Q: What are the target and the starting design?

A: The target is a glutaredoxin domain-containing protein from Virgibacillus sp. SK37, and the binder is an antibody Fv, numbered sequentially along each chain. All structures here are computed, and every change in binding reflects how a prediction rates the interface, with nothing measured.

Q: For reference, the target sequence is: MLIYISEDNKDCKKLMKQMDEWKVPYEVRNVTENSKYKNELQEKGVYGTPATYIGKEPNAILGFQKEKIRSSLGLADTNLNHSKTYSSQ

And the starting Fv: VH: EVQLVESGGGVVQPGGSLRLSCAASGFTFSNIRMSWIRQAPGKGLEWVSGIRLLGDIIYYRDSVKGRFTISRDNSRKTLYLQMNSLRAEDTAVYYCARLIDLTTPGDAKSYWGQGTTVTVSS VL: DIVMTQTPLSLPVTPGEPASISCRSNQDLLQYLGITFLEWYLQKPGQSPRLLIYKASTRFSGVPDRFSGSGAGTDFTLRISRVEAEDVGVYYCMQSLSIPYTFGQGTKVDIK

Here is the predicted structure of the unmutated complex.
Amino acid sequence: MLIYISEDNKDCKKLMKQMDEWKVPYEVRNVTENSKYKNELQEKGVYGTPATYIGKEPNAILGFQKEKIRSSLGLADTNLNHSKTYSSQ
Amino acid sequence: EVQLVESGGGVVQPGGSLRLSCAASGFTFSNIRMSWIRQAPGKGLEWVSGIRLLGDIIYYRDSVKGRFTISRDNSRKTLYLQMNSLRAEDTAVYYCARLIDLTTPGDAKSYWGQGTTVTVSS
Amino acid sequence: DIVMTQTPLSLPVTPGEPASISCRSNQDLLQYLGITFLEWYLQKPGQSPRLLIYKASTRFSGVPDRFSGSGAGTDFTLRISRVEAEDVGVYYCMQSLSIPYTFGQGTKVDIK
């Protein structure tokens, strides 16, 4: 899972916090820190963050779309029949 | 060589404050997670607080929430723990640690400092 | 909070003999991608804790192969195939699935 983020973005913070709580492995590309990553997104026609790429899906999930992300990760789980996708406190 | 060096421990009365520092060297101090773990005299380990530096995503155990503040300074590669309203049960050795993070692909790192002693006594 | 329970709390050993430490959690530590968030640490006398095992059974870099971890779900075991004098100290299991991260009470391993 690859996430493009910008600093000082509330939805980026919410997204990273949710992935941490689910213990989902992810790589981060910080577009505020490195203009190369901003250019990568713009070449794909994406002009906002967060932008989330799961597996080999060509289209990003834009913004903090918790249910879309959960559903996309659940496709990976259907072959293994795991009982939970996150823990809560 | 990786080093984590804690400082700022001491003796303080109940209700007092201390600020712990953890100086990091030998690794990139940016998109990582850092934790404070404590150990009361003769007791086990207790996780206190953690931070993901990127995004300043911060967590506390309930017993310190509202009294302790974790923070960092990337330019100085330093982690902080501001401890206010200290109680006798906060008496412990405080460790700064980089715990293993399986949410970062290919990252299997674990480092602990030597600890700094905090004593809260009347 | 996830409660971690270790047994025994004190384990006198004879060098050259095997040793086992049990750790039980009150919640399943398996994450949906098949990762078990269970770690084992050793704190030698006068030292900071050091990671031995993560993901229940993966040895950390530099850890001797006489240490092994096993178990799944809620029941975990650390095994030392042949105890050496340098293995004395307190062993802790820790769960890192859910905040707050929590440790077992510790198992003090000492020479008889």

How does it sit?

A: Heavy-chain Ile57 and Tyr59 lie against a target helix around Lys17, and heavy-chain Arg33 forms a salt bridge with its Asp20. Heavy-chain Arg52 and Thr103 hydrogen-bond to target Tyr26, in the loop that follows. Light-chain Gln31, Phe37, Ser96 and Tyr101 surround that loop's Lys23.

Q: What comes of heavy-chain Ile57Trp + light-chain Ser98Gln?

A: The pair is predicted to destabilize the complex. Ile57 rests on target Met16 and Lys17, while Ser98 only grazes the target's tail. Tryptophan may crowd the helix, but the mutant has no reliable pose to show this.

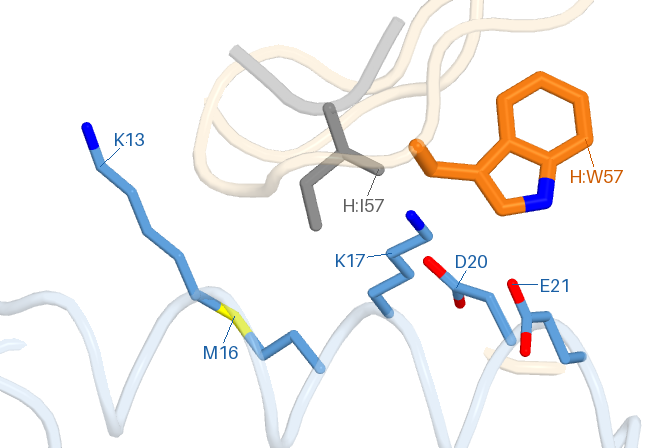
Heavy-chain Ile57Trp near target Met16 and Lys17, with the old side chain gray, the new one orange and target residues blue. Throughout, dashed lines are the polar contacts of just the one model drawn; the text goes by what most predictions agree on, which may be fewer bonds.

Q: And heavy-chain Pro105Tyr + light-chain Tyr32Ile + light-chain Leu97Asp?

A: This mutant scores below the parent. Tyr32 lies against target Val24, whereas Pro105 and Leu97 make only glancing contacts. The new placement is uncertain, and no one substitution can be blamed.

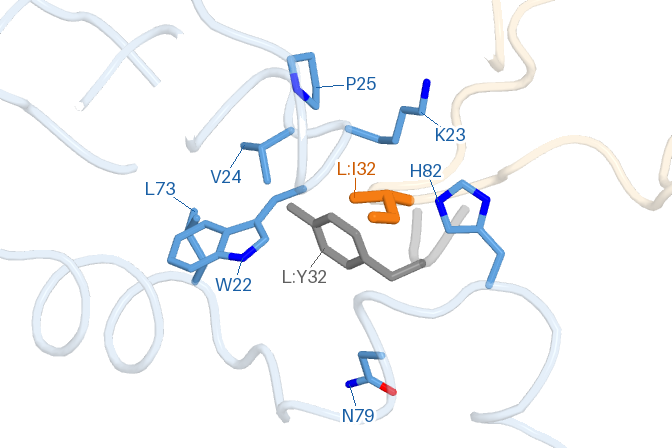
Light-chain Tyr32Ile with target Trp22, Val24 and Pro25.

Q: What does heavy-chain Ile57Gln do alone?

A: It is expected to give a weaker binder. No dependable pose emerges, but a flexible, polar glutamine probably covers target Met16 and the hydrocarbon stem of Lys17 less well than isoleucine does.

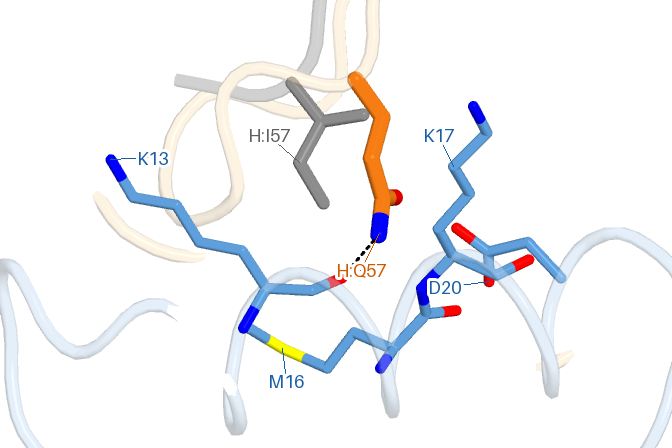
Heavy-chain Ile57Gln beside target Met16 and Lys17.

Q: How about light-chain Tyr32Asp?

A: That too scores below the parent, with its placement unresolved. A short, charged side chain replaces the ring touching target Val24, and a carboxylate is plausibly a poor neighbor for this nonpolar surface.

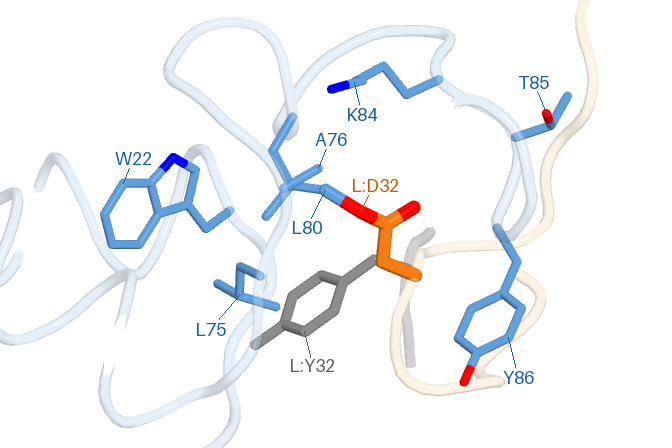
Light-chain Tyr32Asp with target Trp22 and Leu75.

Q: What happens with heavy-chain Arg52Trp + light-chain Tyr101Asp?

A: The complex is predicted to be destabilized. In the parent, Arg52 hydrogen-bonds to target Tyr26, and Tyr101 to target Lys23. Aspartate could in principle pair with lysine, but it has much less reach than tyrosine. Either bond may be lost, though the pose is too doubtful to tell.

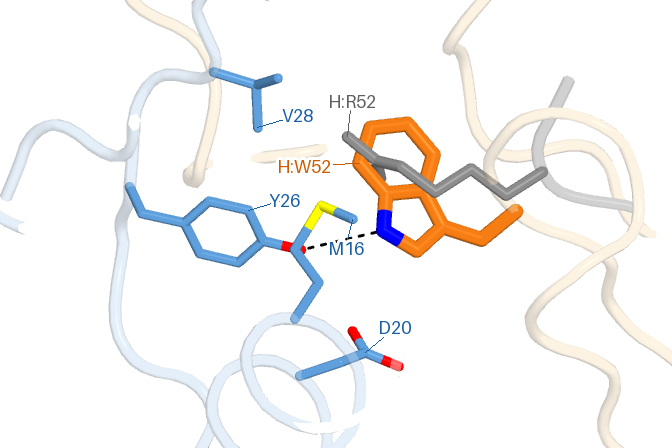
Heavy-chain Arg52Trp near target Asp20 and Tyr26.

Q: How does light-chain Phe37Tyr fare?

A: The expectation is a weaker binder. Phe37 lies against target Lys23, and tyrosine adds only a hydroxyl. That group may be awkward to accommodate, but without a trustworthy pose the contacts cannot explain the drop.

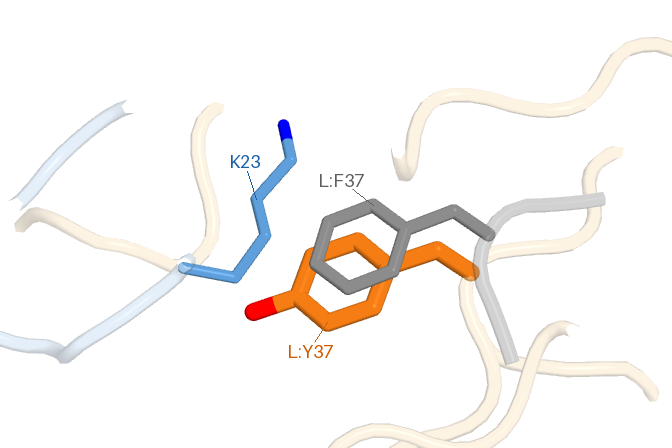
Light-chain Phe37Tyr next to target Lys23.

Q: What about heavy-chain Gly55Asp + light-chain Leu33Tyr + light-chain Gly34Pro?

A: The mutant scores below the parent and has no convincing placement. Gly55 skims target Lys13 and Met16, Leu33 leans on target Pro25, and Gly34 makes no lasting contact. Added charge, added bulk or a loop constrained by proline could each be responsible.

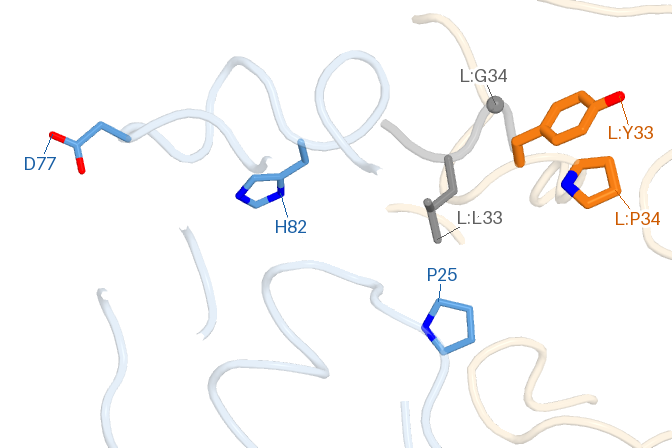
Light-chain Leu33Tyr + Gly34Pro with target Pro25, Asp77 and His82.

Q: And heavy-chain Gly55Asp + heavy-chain Ile57Tyr + light-chain Leu97Tyr?

A: These are predicted to destabilize the complex, again leaving the pose uncertain. Leu97 only brushes target Lys23, while the heavy-chain substitutions put a charge and a large ring near target Met16. They may suit it poorly, but their effects cannot be separated.

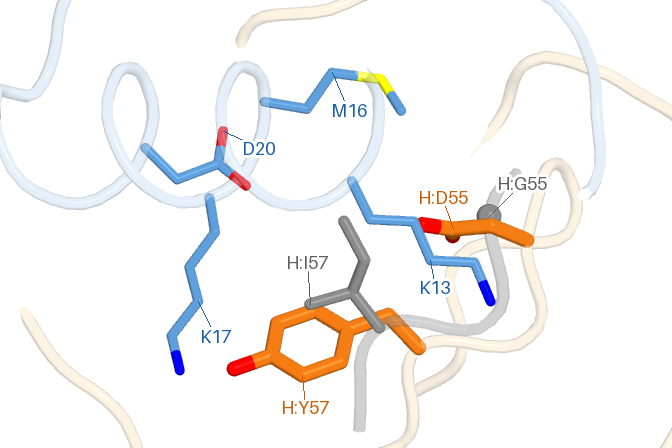
Heavy-chain Ile57Tyr + Gly55Asp by target Lys13, Met16 and Lys17.

Q: What is the result of heavy-chain Gly55Ile + light-chain Ile99Leu?

A: This is expected to be a much stronger binder, and it becomes the parent. Where glycine offers no side chain, Ile55 nestles against target Cys12, Lys13 and Met16. Leu99 has no steady contact, so covering the helix is the likelier cause, although the pair is not separated.

The pose also shifts. Heavy-chain Tyr59 gains a hydrogen bond to target Glu21, and heavy-chain Leu54 moves from target Val28 to Glu7. Heavy-chain Arg33 loses its salt bridge and sits near the like charge of target Lys23.

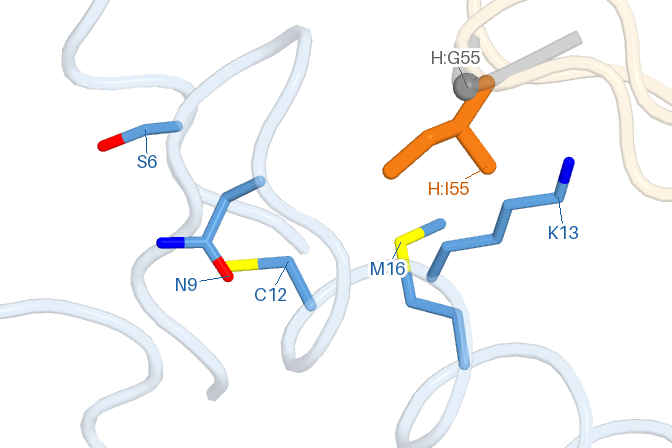
Heavy-chain Gly55Ile with target Cys12, Lys13 and Met16.

Q: What do light-chain Tyr32Leu + Phe37Trp + Pro100Gln do?

A: They are predicted to stabilize the complex, and all are carried forward. Leu32 keeps tyrosine's contact with target Leu75 but lets go of Val24. Trp37 offers target Lys23 a broader ring, and position 100 stays clear of the target.

Elsewhere, heavy-chain Arg33 regains its salt bridge to target Asp20 and leaves Lys23, while light-chain Leu99 settles against target Asp20 and Glu21. This improved charge pairing may outweigh lost contacts at target Glu7 and Pro25, but no single substitution earns the credit.

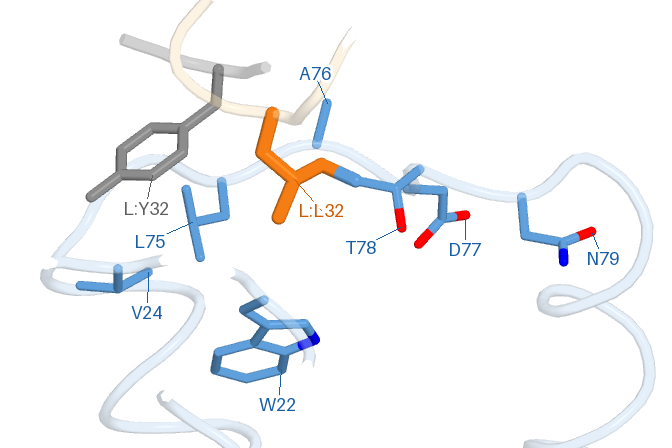
Light-chain Tyr32Leu near target Trp22, Val24 and Leu75.

Q: How about heavy-chain Ile55Gly + light-chain Leu32Phe + light-chain Leu99Gly?

A: The mutant scores far below the parent. The glycines give up the close fit to target Cys12, Lys13 and Met16 and the contacts with Asp20 and Glu21. The pose moves, and hydrogen bonds from heavy-chain Asp56 and Tyr59 to the helix disappear. Phe32 reaches target Trp22, Val24 and Leu73, which apparently cannot compensate.

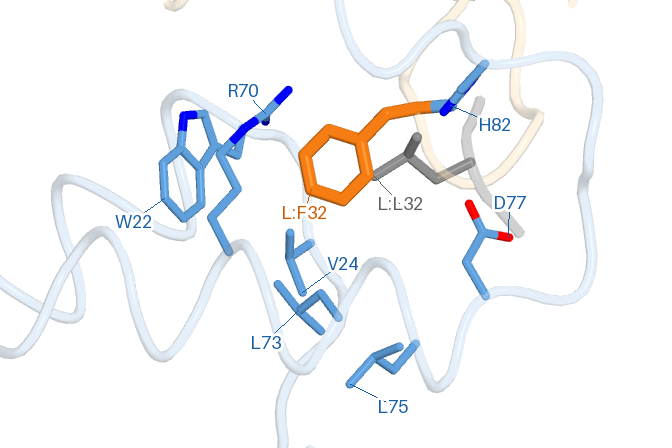
Light-chain Leu32Phe with target Trp22, Val24 and Leu73.

Q: What does heavy-chain Thr103Ile change?

A: It scores about level with the parent, which is retained. Isoleucine adds contact with target Tyr26, and the hydrogen bond to that residue survives. That bond joins backbone to backbone, which may explain why the side chain matters little.

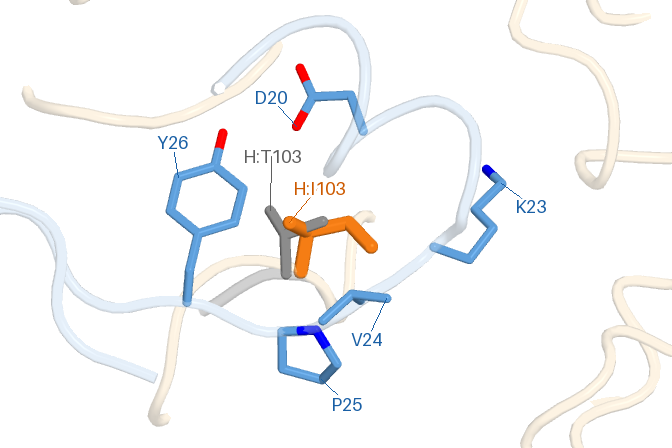
Heavy-chain Thr103Ile alongside target Pro25 and Tyr26.

Q: And heavy-chain Thr103Ser + light-chain Leu32Phe?

A: Predicted stability is essentially unchanged, so neither is kept. Ser103 preserves the backbone bond and touches target Tyr26. Phe32 extends from target Leu75 to Trp22, Val24 and Leu80 without evident benefit. This suggests that the glycines cause the large drop in the earlier Phe32 mutant.

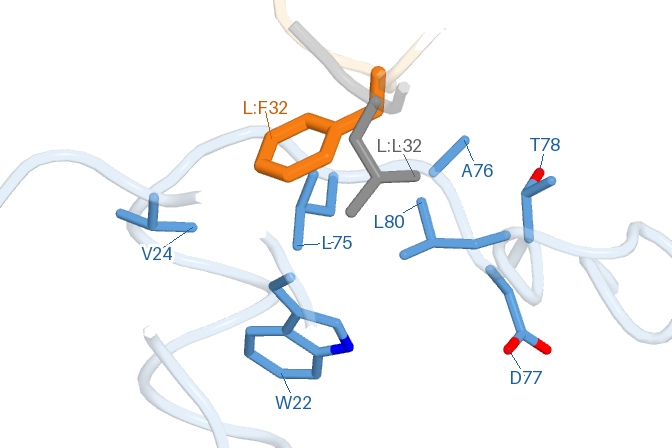
Light-chain Leu32Phe among target Trp22, Val24, Leu75 and Leu80.

Q: What about heavy-chain Leu102Ile?

A: It is expected to bind about as well as the parent, which stays. Leucine just grazes target Pro25, and isoleucine makes no consistent contact, so there seems little to lose.

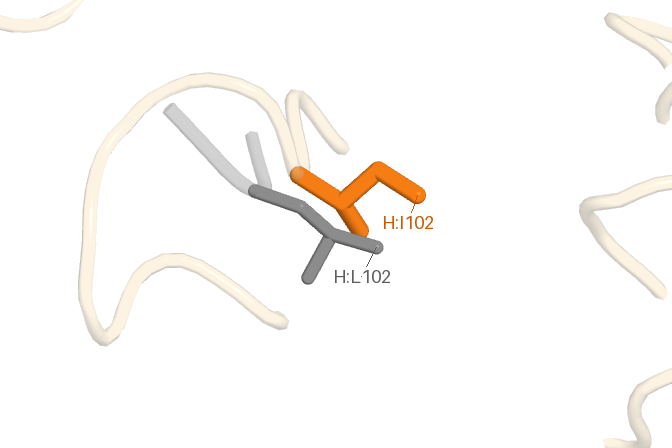
Heavy-chain Leu102Ile, with no target residue near enough to draw.

Q: How does heavy-chain Pro105Ile + light-chain Leu32Ala compare?

A: It scores much like the parent and is not adopted. Position 105 trades target Pro25 for Tyr26, while Ala32 only skims target Leu75 and the tail beyond. Unless the effects cancel, position 32 does not need a large side chain in this parent.

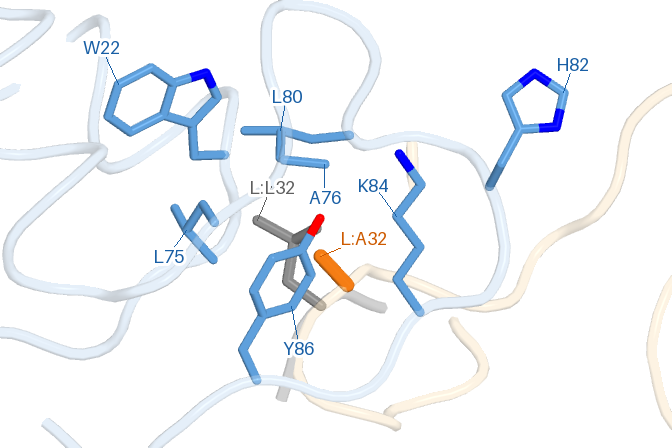
Light-chain Leu32Ala with target Leu75, Leu80 and His82.

Q: What follows from heavy-chain Arg52Thr + light-chain Leu32Gly + light-chain Leu33Gln?

A: They are predicted to destabilize the complex greatly. In the parent, Arg52 both forms a salt bridge with target Asp20 and hydrogen-bonds to Tyr26, and short, neutral threonine does neither. Gly32 and Gln33 give up the nonpolar contacts with target Val24 and Leu75.

The pose shifts, and light-chain Gln31 releases target Lys23, although light-chain Leu97 gains a backbone bond there. The damage may well be shared among the substitutions.

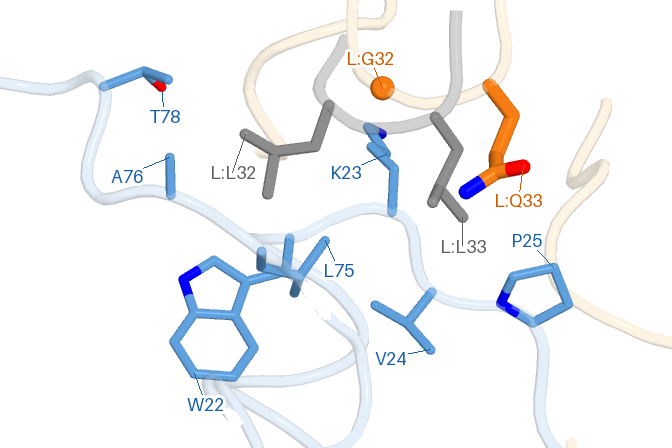
Light-chain Leu32Gly + Leu33Gln near target Lys23, Val24 and Leu75.

Q: And heavy-chain Asp56Asn + heavy-chain Ile57Val + light-chain Leu99Ser?

A: A much weaker binder is expected. Asn56 loses the backbone hydrogen bond to target Lys13, the smaller Val57 keeps Lys17 but misses Met16, and Ser99 hardly reaches Glu21. The heavy-chain Arg33 salt bridge and Tyr59 bond to target Glu21 also go. Individually modest substitutions seem together to loosen the hold along the helix.

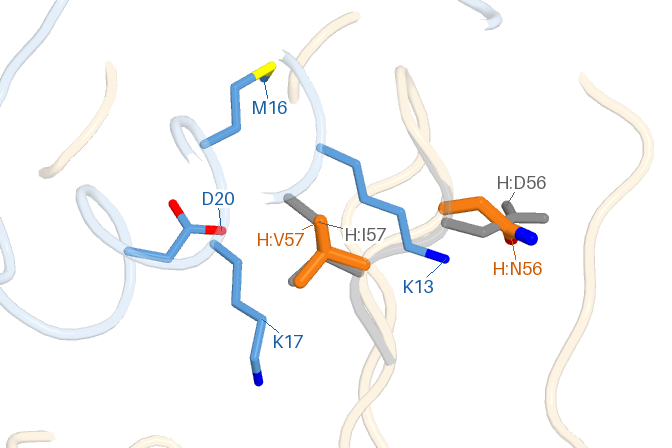
Heavy-chain Ile57Val + Asp56Asn with target Lys13, Met16 and Lys17.

Q: What does heavy-chain Ile55Met do?

A: It scores above the parent and replaces it. Methionine keeps the contacts with target Cys12, Lys13 and Met16, reaches Glu7, and adds a backbone hydrogen bond to Lys13. Heavy-chain Leu54 now meets target Met16 too. Here the gain belongs to position 55 alone, probably because a longer, unbranched nonpolar side chain follows this surface more closely.

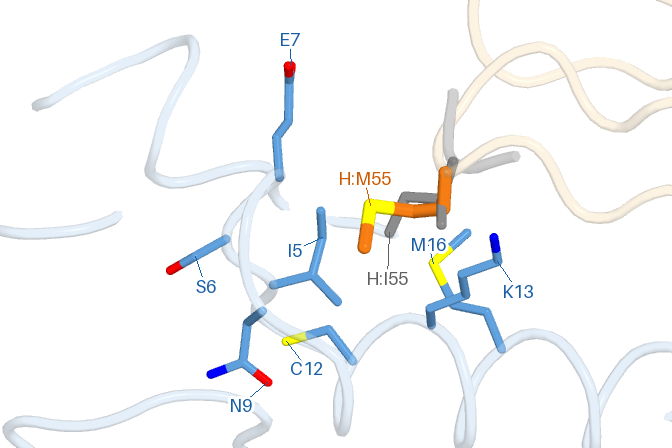
Heavy-chain Ile55Met with target Glu7, Cys12, Lys13 and Met16.

Q: Which design is best overall?

A: That last mutant, which scores far above the start and has a confidently predicted interface. Relative to the start, it carries heavy-chain Gly55Met and light-chain Tyr32Leu + Phe37Trp + Ile99Leu + Pro100Gln.

Its sequence is: VH: EVQLVESGGGVVQPGGSLRLSCAASGFTFSNIRMSWIRQAPGKGLEWVSGIRLLMDIIYYRDSVKGRFTISRDNSRKTLYLQMNSLRAEDTAVYYCARLIDLTTPGDAKSYWGQGTTVTVSS VL: DIVMTQTPLSLPVTPGEPASISCRSNQDLLQLLGITWLEWYLQKPGQSPRLLIYKASTRFSGVPDRFSGSGAGTDFTLRISRVEAEDVGVYYCMQSLSLQYTFGQGTKVDIK

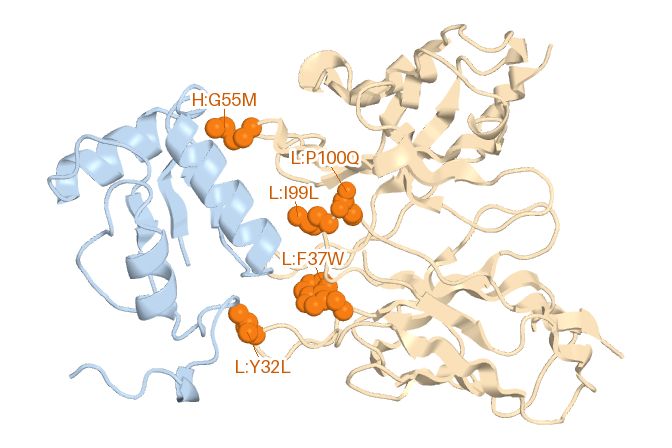
The whole final complex, target in pale blue and binder in pale orange, with side chains that differ from the start as orange spheres.

Q: What does this target want from a binder?

A: The predictions favor nonpolar cover along the target helix, with methionine at heavy-chain 55 against Cys12, Lys13 and Met16, isoleucine at heavy-chain 57 over Met16 and Lys17, and leucine at light-chain 99 beside Asp20 and Glu21. Polar contacts complete that hold: heavy-chain Arg33 and Arg52 pair with target Asp20, and heavy-chain Asp56 and Tyr59 hydrogen-bond to the helix.

At the target loop, the favored design sets light-chain Trp37, Gln31 and Ser96 around Lys23 and light-chain Leu33 against Val24 and Leu75. Heavy-chain 103 bonds to target Tyr26 through its backbone and tolerates varied side chains, while extra bulk at light-chain 32 brings no clear predicted gain.

The predictions disfavor glutamine at heavy-chain 57, aspartate at light-chain 32 and tyrosine at light-chain 37, each judged alone in the starting design. On the less direct evidence of combined substitutions, they also argue against replacing heavy-chain Arg52 or shrinking the side chains that cover the helix.